# Mutating a minibinder against a bacterial UspA domain

Target, a bacterial UspA domain-containing protein: MGKIKKILATTDLSNLSEVGVRYALKMAKELGAEVLAYHVVDFAEIQQYSKELRPGTTALRSFPPPADIMERFQIALAQFLGDRFGDLLPFVTVREKVEIGRPAESIVEQARKDGSDLIVISTHGRTGLSHAFVGSVTEKVVRTAPCPVLSVRPGPDQKEAARAAGLA

Starting minibinder, 68 residues: MSLEIEEKFERPENGGRMILRIKIKNKDTGDVLFDFYVPPEQIKKFTPESKKELKDLIKKIIELSKER

Folding the sequences together gives this model.
């Protein structure tokens, strides 16, 4: 077991991604591992946003985005972590990183570069879909990941635990 | 809550690489809470002992989370 030293915990900064990050931190505390909290900003969305605000510019076409945009997302990641995980952050070495890119490809490449031992992704079923559903980012990451992937589903099971105790 | 752990080698579609999927399920509802995916090249590095240790760790973390 002592082979997991570096955990890559992915988040899209949504409340739904909180559960995956929480479990990554809990595992890291138990294993003495460090966590890289990792957010990927969709490059196409940044390009489209830039075109809408500054018509006629190609500022983001072939180069990194302006530093103020990256600083904004870095602050958002820090706030996401600080607002939610105060019970865990003091006990785990956590690094934070934001990157512009395609989520699945960026996650796999980051894990490869950093030598990650485990990738943690939050996954939830989509409303209106039957059966268990694996999100498209998770499915793409699993196909090419250089290390194991833990997919975490927030869910009715925590609510069901309370009901099951009453139903016997 | 009652939990069940299931291991299965799966191929994503016709063809593709075999991936070990470890499911942690609510035994009463059948819902999958966690999926742990191990790529083929990582399976070669797993001893039976280290694989058991990982499963035991996941069970422990789930139990600790419920006690909050």
């Amino acid at each position: 077991m002592g082979k997991i030293k570096k955990i890559l915990a992915t988040t899209d900064l949504s409340n739904l991604s909180e559960v995956g990050v929480r479990y990554a931190l809990k595992m890291a505390k138990e294993l003495g591992a460090e966590v890289l909290a990792y957010h990927v900003v969709d490059f196409a969305e940044i390009q489209q946003y830039s075109k809408e605000l500054r018509p006629g510019t190609t500022a983001l076409r072939s180069f990194p985005p302006p530093a103020d945009i990256m600083e904004r997302f870095q602050i958002a990641l820090a706030q996401f972590l600080g607002d939610r995980f105060g019970d865990l952050l003091p006990f785990v070495t956590v690094r934070e990183k934001v990157e512009i890119g395609r989520p699945a490809e960026s996650i796999v490449e980051q894990a490869r570069k950093d030598g990650s031992d485990l990738i943690v992704i939050s996954t939830h079923g989509r409303t209106g879909l039957s059966h268990a559903f694996v999100g498209s980012v998770t499915e793409k990451v699993v196909r090419t990941a250089p290390c194991p992937v833990l997919s975490v589903r927030p869910g009715p099971d925590q609510k069901e635990a309370a009901r099951a105790a009453g139903l016997a | 809550m009652s939990l069940e752990i299931e291991e299965k080698f799966e191929r994503p579609e016709n063809g593709g690489r075999m991936i070990l999927r470890i499911k942690i399920k609510n035994k009463d509802t059948g819902d999958v809470l966690f999926d742990f995916y191990v790529p083929p090249e990582q399976i070669k590095k797993f001893t039976p002992e280290s694989k058991k240790e990982l499963k035991d760790l996941i069970k422990k973390i789930i139990e600790l989370s419920k006690e909050r």

The site centres on the target's Val149–Arg153 strand, which pairs with the binder's third strand. Beside it lie the target's Tyr23–Leu31 helical face, its Glu139–Pro148 helix and loop, and its N-terminal Met1. All structures and binding outcomes here are computed, not measured. Residues are the binder's unless labelled as the target's.

## Step 1

p.Pro12Ile + p.Lys45Asp. Pro12 has no stable contact, and Lys45 grazes target Lys3.

The pair is predicted to be helpful and becomes the current lead. Ile12 rests against target Glu139 and Val142, Asp45 skims target Met1, and Ser50 gains a hydrogen bond to that methionine's backbone. Added nonpolar burial may contribute, though neither mutation is isolated.

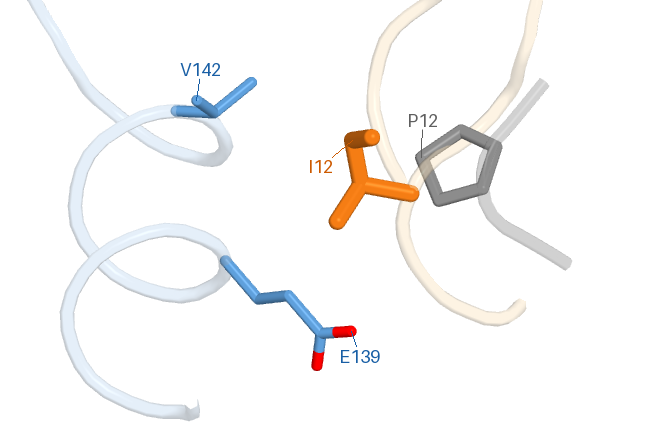
p.Pro12Ile near target Glu139 and Val142, with the old side chain gray, the new orange and target residues blue. The close-ups each come from a single predicted structure, whose polar contacts are dashed; only those that persist from model to model count as bonds in the text.

## Step 2

p.Arg17Gln + p.Asp35Pro + p.Asp45Glu + p.Leu64Tyr. Arg17 hydrogen-bonds to the backbone of target Val142, Arg143 and Ala145. Asp35 pairs with target Ser151 and salt-bridges target Arg153. Asp45 and Leu64 brush target Met1 and Lys26, respectively.

The predicted effect is very harmful, and no reliable binding arrangement emerges. Proline lacks a backbone NH, so Pro35 may disrupt strand pairing.

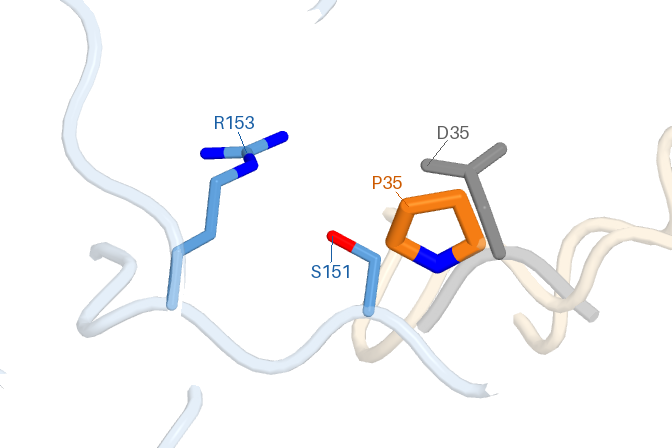
p.Asp35Pro with target Ser151 and Arg153.

## Step 3

p.Glu13Tyr + p.Val32Thr + p.Pro39Phe + p.Leu64Met. Glu13 salt-bridges target Arg143, Val32 meets target Arg153, Pro39 lies against target Cys147 and Pro148, and Leu64 grazes target Lys26.

This set is predicted to be strongly harmful. Phe39 and Met64 touch more of the target, but the binder shifts, the salt bridge disappears and Ile19 leaves target Val142. The extra bulk may displace existing contacts.

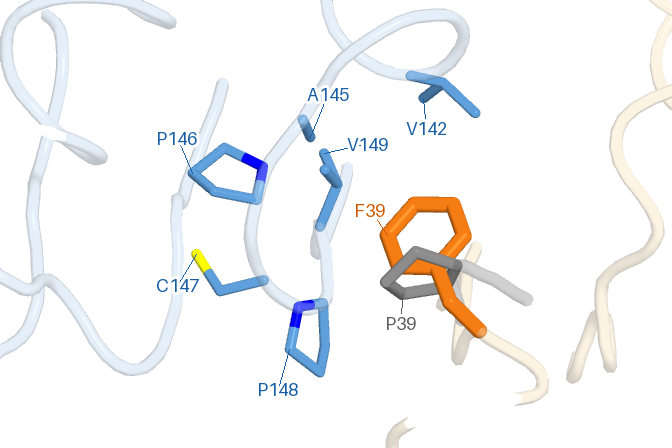
p.Pro39Phe with target Val142 and Ala145 through Val149.

## Step 4

p.Glu4Ile + p.Glu10Ile + p.Ser50Asp + p.Ile58Leu. Of these positions, only Ser50 engages the target, touching Met1 and hydrogen-bonding to its backbone.

Predicted to be very helpful, all four mutations enter the current lead. Leu58 reaches target Tyr23, and Asp50 keeps the hydrogen bond. Ile4 and Ile10 make no lasting contact but may stabilize their strand, as β-branched residues often do. Individual contributions are unresolved.

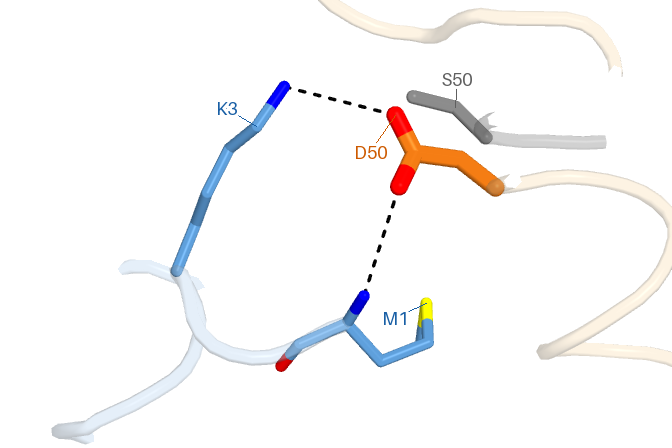
p.Ser50Asp with target Met1 and Lys3.

## Step 5

p.Leu33Ala + p.Tyr37Lys + p.Asp50Asn + p.Glu53Gln. Leu33 and Tyr37 pair with target Arg153 and Val149, respectively, and Tyr37 also covers target Val142. Both acids hydrogen-bond to the backbone of target Met1.

The combination is predicted to be harmful. Ala33 loses its pairing, Lys37 no longer nestles against target Val149, and neither amide bonds to target Met1. Weaker anchoring at several points could explain the decline.

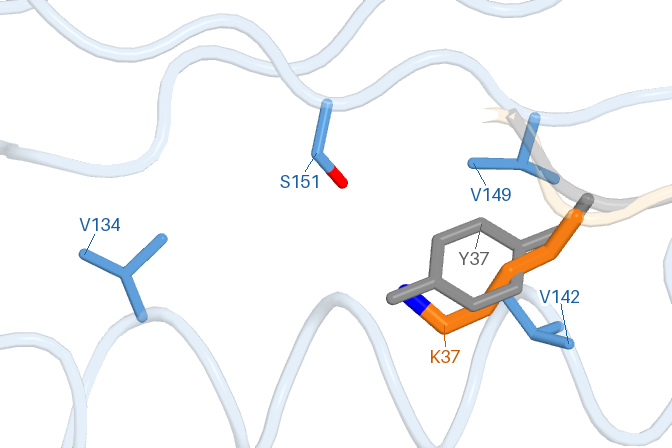
p.Tyr37Lys with target Val134, Val142, Val149 and Ser151.

## Step 6

p.Leu3Glu + p.Leu58Ile. Leu3 has no steady partner on the target, while Leu58 contacts target Tyr23.

The prediction is strongly harmful. Ile58 falls short of that tyrosine, and Phe36 leaves target Leu118. Leucine's shape probably suits position 58 better, although Glu3 could also unsettle the binder's fold.

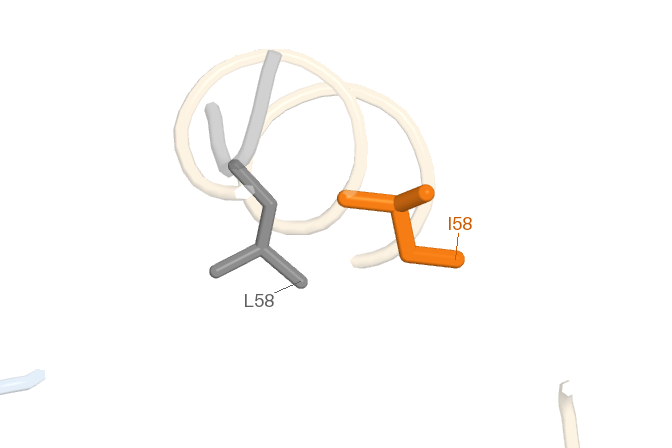
p.Leu58Ile, with the old binder overlaid on the new pose and no target residue close enough to draw.

## Step 7

p.Arg17Lys + p.Asp31Glu. Arg17 bonds to the target backbone at Val142, Arg143 and Ala145, and Asp31 touches target Pro156.

Though conservative, the swaps are predicted to be very harmful. Glu31 gains a salt bridge to target Lys159, but Lys17 disengages and Ile12 leaves target Glu139 and Val142. Lysine lacks arginine's broad hydrogen-bonding head, which may explain the lost bonds without accounting for the size of the drop.

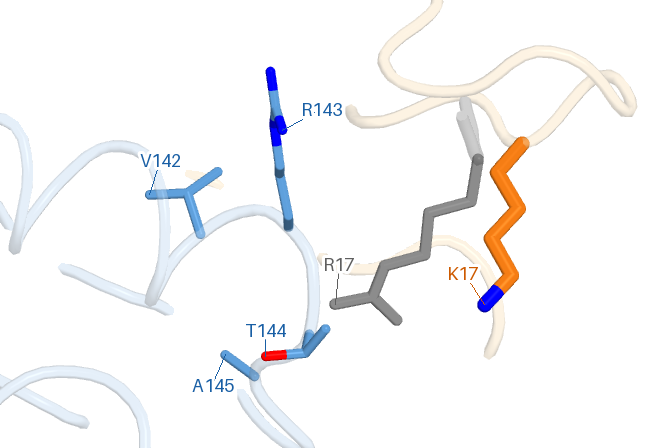
p.Arg17Lys with target Val142 through Ala145.

## Step 8

p.Phe34Glu + p.Leu58Val + p.Lys60Arg + p.Ile62Ala. Phe34 sits among target Tyr23, Leu150 and Val152. Leu58 and Ile62 also meet that tyrosine, and Lys60 salt-bridges target Glu30.

A very harmful effect is predicted. Arg60 preserves the bridge and Glu34 hydrogen-bonds to target Tyr23, but Val58 and Ala62 largely withdraw. Putting a charge into this greasy patch while trimming its neighbours is probably costly.

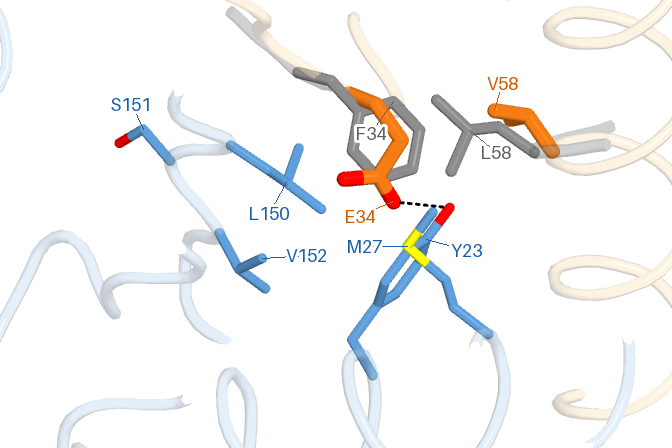
p.Phe34Glu + p.Leu58Val with target Tyr23, Met27, Leu150 and Val152.

## Step 9

p.Ile12Gln + p.Phe34Tyr + p.Asp35Glu + p.Leu57Phe. Ile12 contacts target Glu139, Val142 and Arg143, and Phe34 target Tyr23, Leu150 and Val152. Asp35 binds target Ser151 and Arg153, while Leu57 meets target Met27, Glu30 and Leu31.

Together these are predicted to be strongly harmful. Tyr34 and Glu35 retain their predecessors' contacts, but Gln12 loosens, Phe57 reaches toward target Met1 and Ile4, and the binder moves. The larger ring at 57 may force that repositioning.

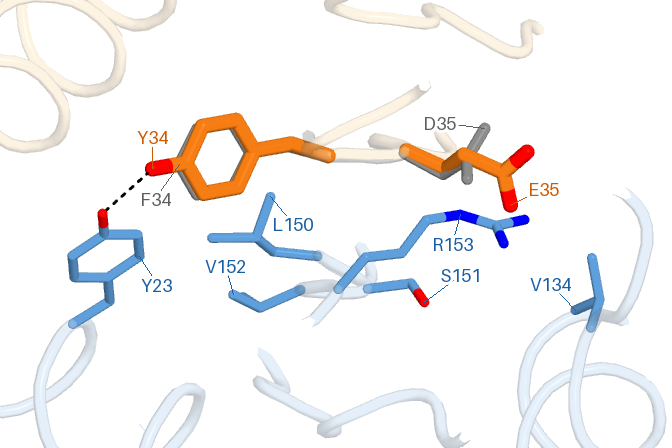
p.Phe34Tyr + p.Asp35Glu with target Tyr23 and Leu150 through Arg153.

## Step 10

p.Glu13Pro + p.Arg17Lys + p.Asp31Glu + p.Lys59Gln. Glu13 salt-bridges target Arg143, Arg17 bonds to the nearby target backbone, and Asp31 touches target Pro156. Lys59 has no stable contact.

The set is predicted to be harmless, leaving binding about level, and the current lead stays. Lys17 again disengages, and Pro13 cannot form the salt bridge. Both step 7 mutations are present, so Pro13 or Gln59 may compensate, but the contacts do not show how.

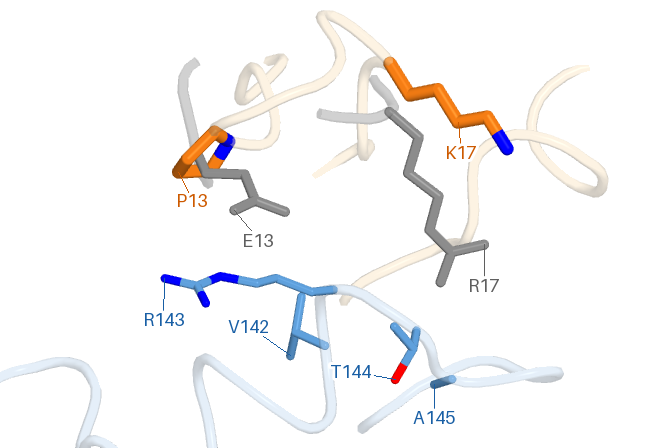
p.Arg17Lys + p.Glu13Pro with target Val142 through Ala145.

## Step 11

p.Phe34Val + p.Phe36Arg + p.Lys60Arg + p.Ile62Leu. The phenylalanines together cover target Tyr23, Leu118, Pro148, Leu150 and Val152. Lys60 pairs with target Glu30, and Ile62 touches target Tyr23.

This variant is predicted to be very harmful, with no trustworthy docking geometry. Shrinking one aromatic and replacing the other with a charge likely dismantles the hydrophobic centre.

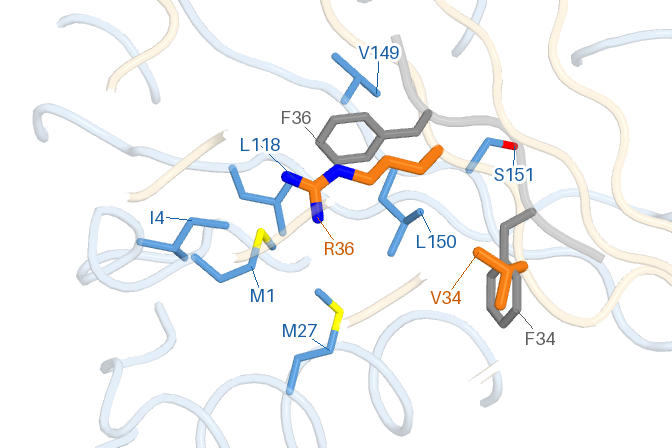
p.Phe36Arg + p.Phe34Val overlaid on the earlier pose, with target Met27, Leu118 and Leu150.

## Step 12

p.Ile12Trp + p.Phe36Leu. Ile12 lies against target Glu139, Val142 and Arg143, and Phe36 spans target Leu118, Pro148 and Leu150.

The pair is predicted to be harmful. Trp12 adds a hydrogen bond to target Glu139, but the binder shifts and Leu36 retains only target Leu150. Leucine may be too small here, or tryptophan too large at 12.

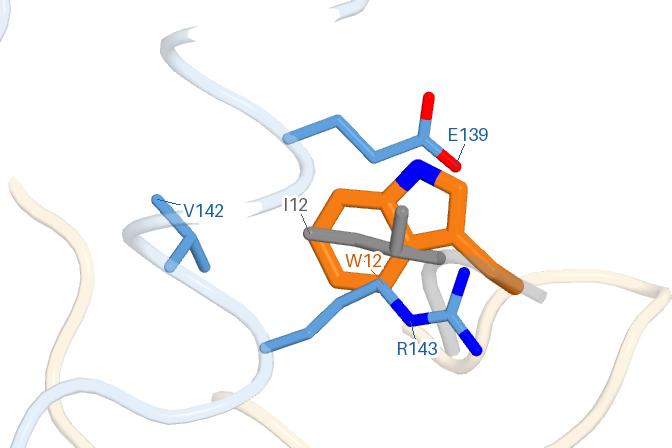
p.Ile12Trp with target Glu139, Val142 and Arg143.

## Step 13

p.Asp31Glu + p.Asp50Glu + p.Leu54Arg + p.Ile62Phe. Asp31 touches target Pro156, Asp50 and Leu54 engage target Met1, and Ile62 meets target Tyr23.

Their predicted effect is strongly harmful. Arg54 still touches target Met1, but Glu50 and Phe62 lose contact, and Leu57 leaves target Met27 and Glu30. The larger side chains seem to unseat the binder's helix.

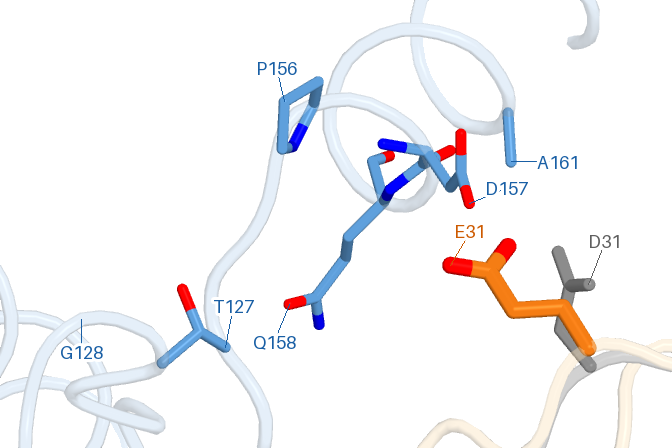
p.Asp31Glu with target Pro156, Asp157 and Gln158.

## Step 14

p.Glu13Ile + p.Leu33Ile. Glu13 forms a salt bridge with target Arg143, and Leu33 pairs with the backbone of target Arg153.

These mutations are predicted to be very harmful. Ile33 keeps the pairing, while Ile13 loses the bridge and Gln42 releases target Pro146. Step 10 tolerates losing the same bridge, so the contacts explain this drop poorly.

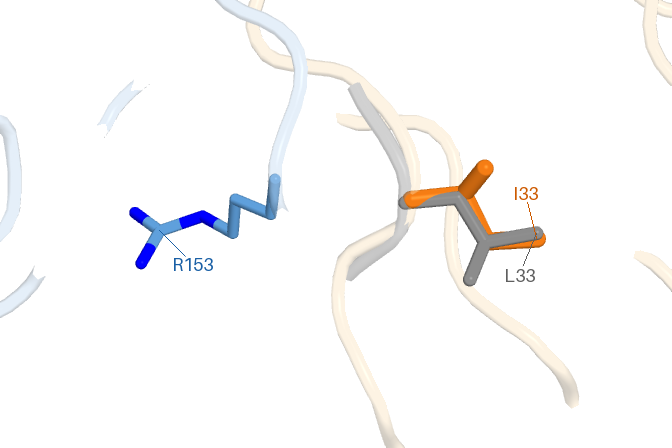
p.Leu33Ile with target Arg153.

## Step 15

p.Leu33Pro + p.Asp35Thr + p.Tyr37His + p.Leu58Ile. Leu33, Asp35 and Tyr37 pair with target Arg153, Ser151 and Val149, respectively. Asp35 also salt-bridges that arginine, and Leu58 contacts target Tyr23.

The outcome is predicted to be harmful. Backbone pairing survives, but Thr35 loses the bridge, His37 loses side-chain packing with target Val149, and Ile58 disengages. Strand pairing alone appears insufficient.

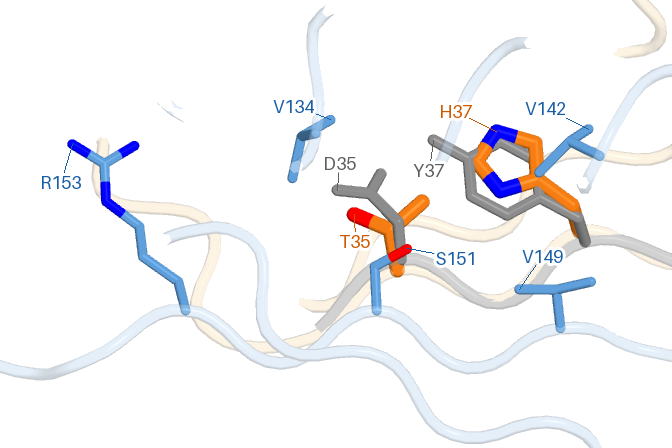
p.Tyr37His + p.Asp35Thr with target Val142, Val149, Ser151 and Arg153.

## Step 16

p.Arg17Met + p.Leu58Val. Arg17 bonds to the backbone of target Val142, Arg143 and Ala145, while Leu58 rests on target Tyr23.

Very harmful is the prediction for this pair. Neither replacement holds a contact, and Ile62 also leaves target Tyr23. Methionine's side chain cannot donate arginine's hydrogen bonds, and valine is probably too short. Either loss could matter.

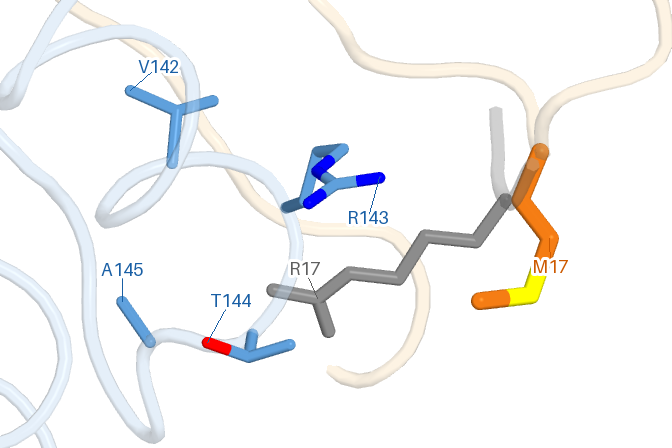
p.Arg17Met with target Val142 through Ala145.

## What the predictions favor

The best design comes from step 4 and carries p.Glu4Ile + p.Glu10Ile + p.Pro12Ile + p.Lys45Asp + p.Ser50Asp + p.Ile58Leu. It is predicted to bind far better than the start, with a confidently modelled interface.

Final sequence: MSLIIEEKFIRIENGGRMILRIKIKNKDTGDVLFDFYVPPEQIKDFTPEDKKELKDLLKKIIELSKER

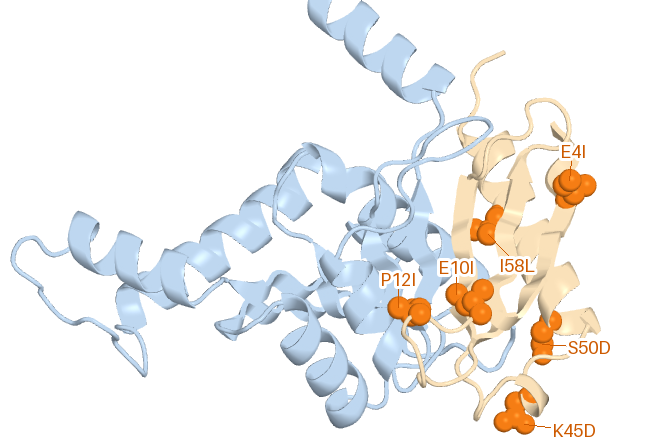
The final complex, with the target pale blue, the binder pale orange and side chains that differ from the start as orange spheres.

Because every step combines mutations, single-position preferences remain inferences. The predictions favor a strand paired with target Val149–Arg153, carrying phenylalanines at 34 and 36 over the hydrophobic patch around target Leu150. An acid at 35 complements target Arg153, and Tyr37 covers target Val142 and Val149.

On the binder's helix, they favor aliphatic residues at 57, 58, 61 and 62 against the target's Tyr23–Leu31 face, particularly leucine at 58. A base at 60 matches target Glu30, and Asp50 and Glu53 hold the backbone of target Met1. In the loop, Ile12 suits target Val142 and Arg17 bonds to the neighbouring backbone, although one variant loses both contacts without a predicted penalty.

The changes to avoid, on these predictions, are charges at 34 or 36, proline at 35, β-branched residues at 58, and added bulk that moves the binder off its existing contacts.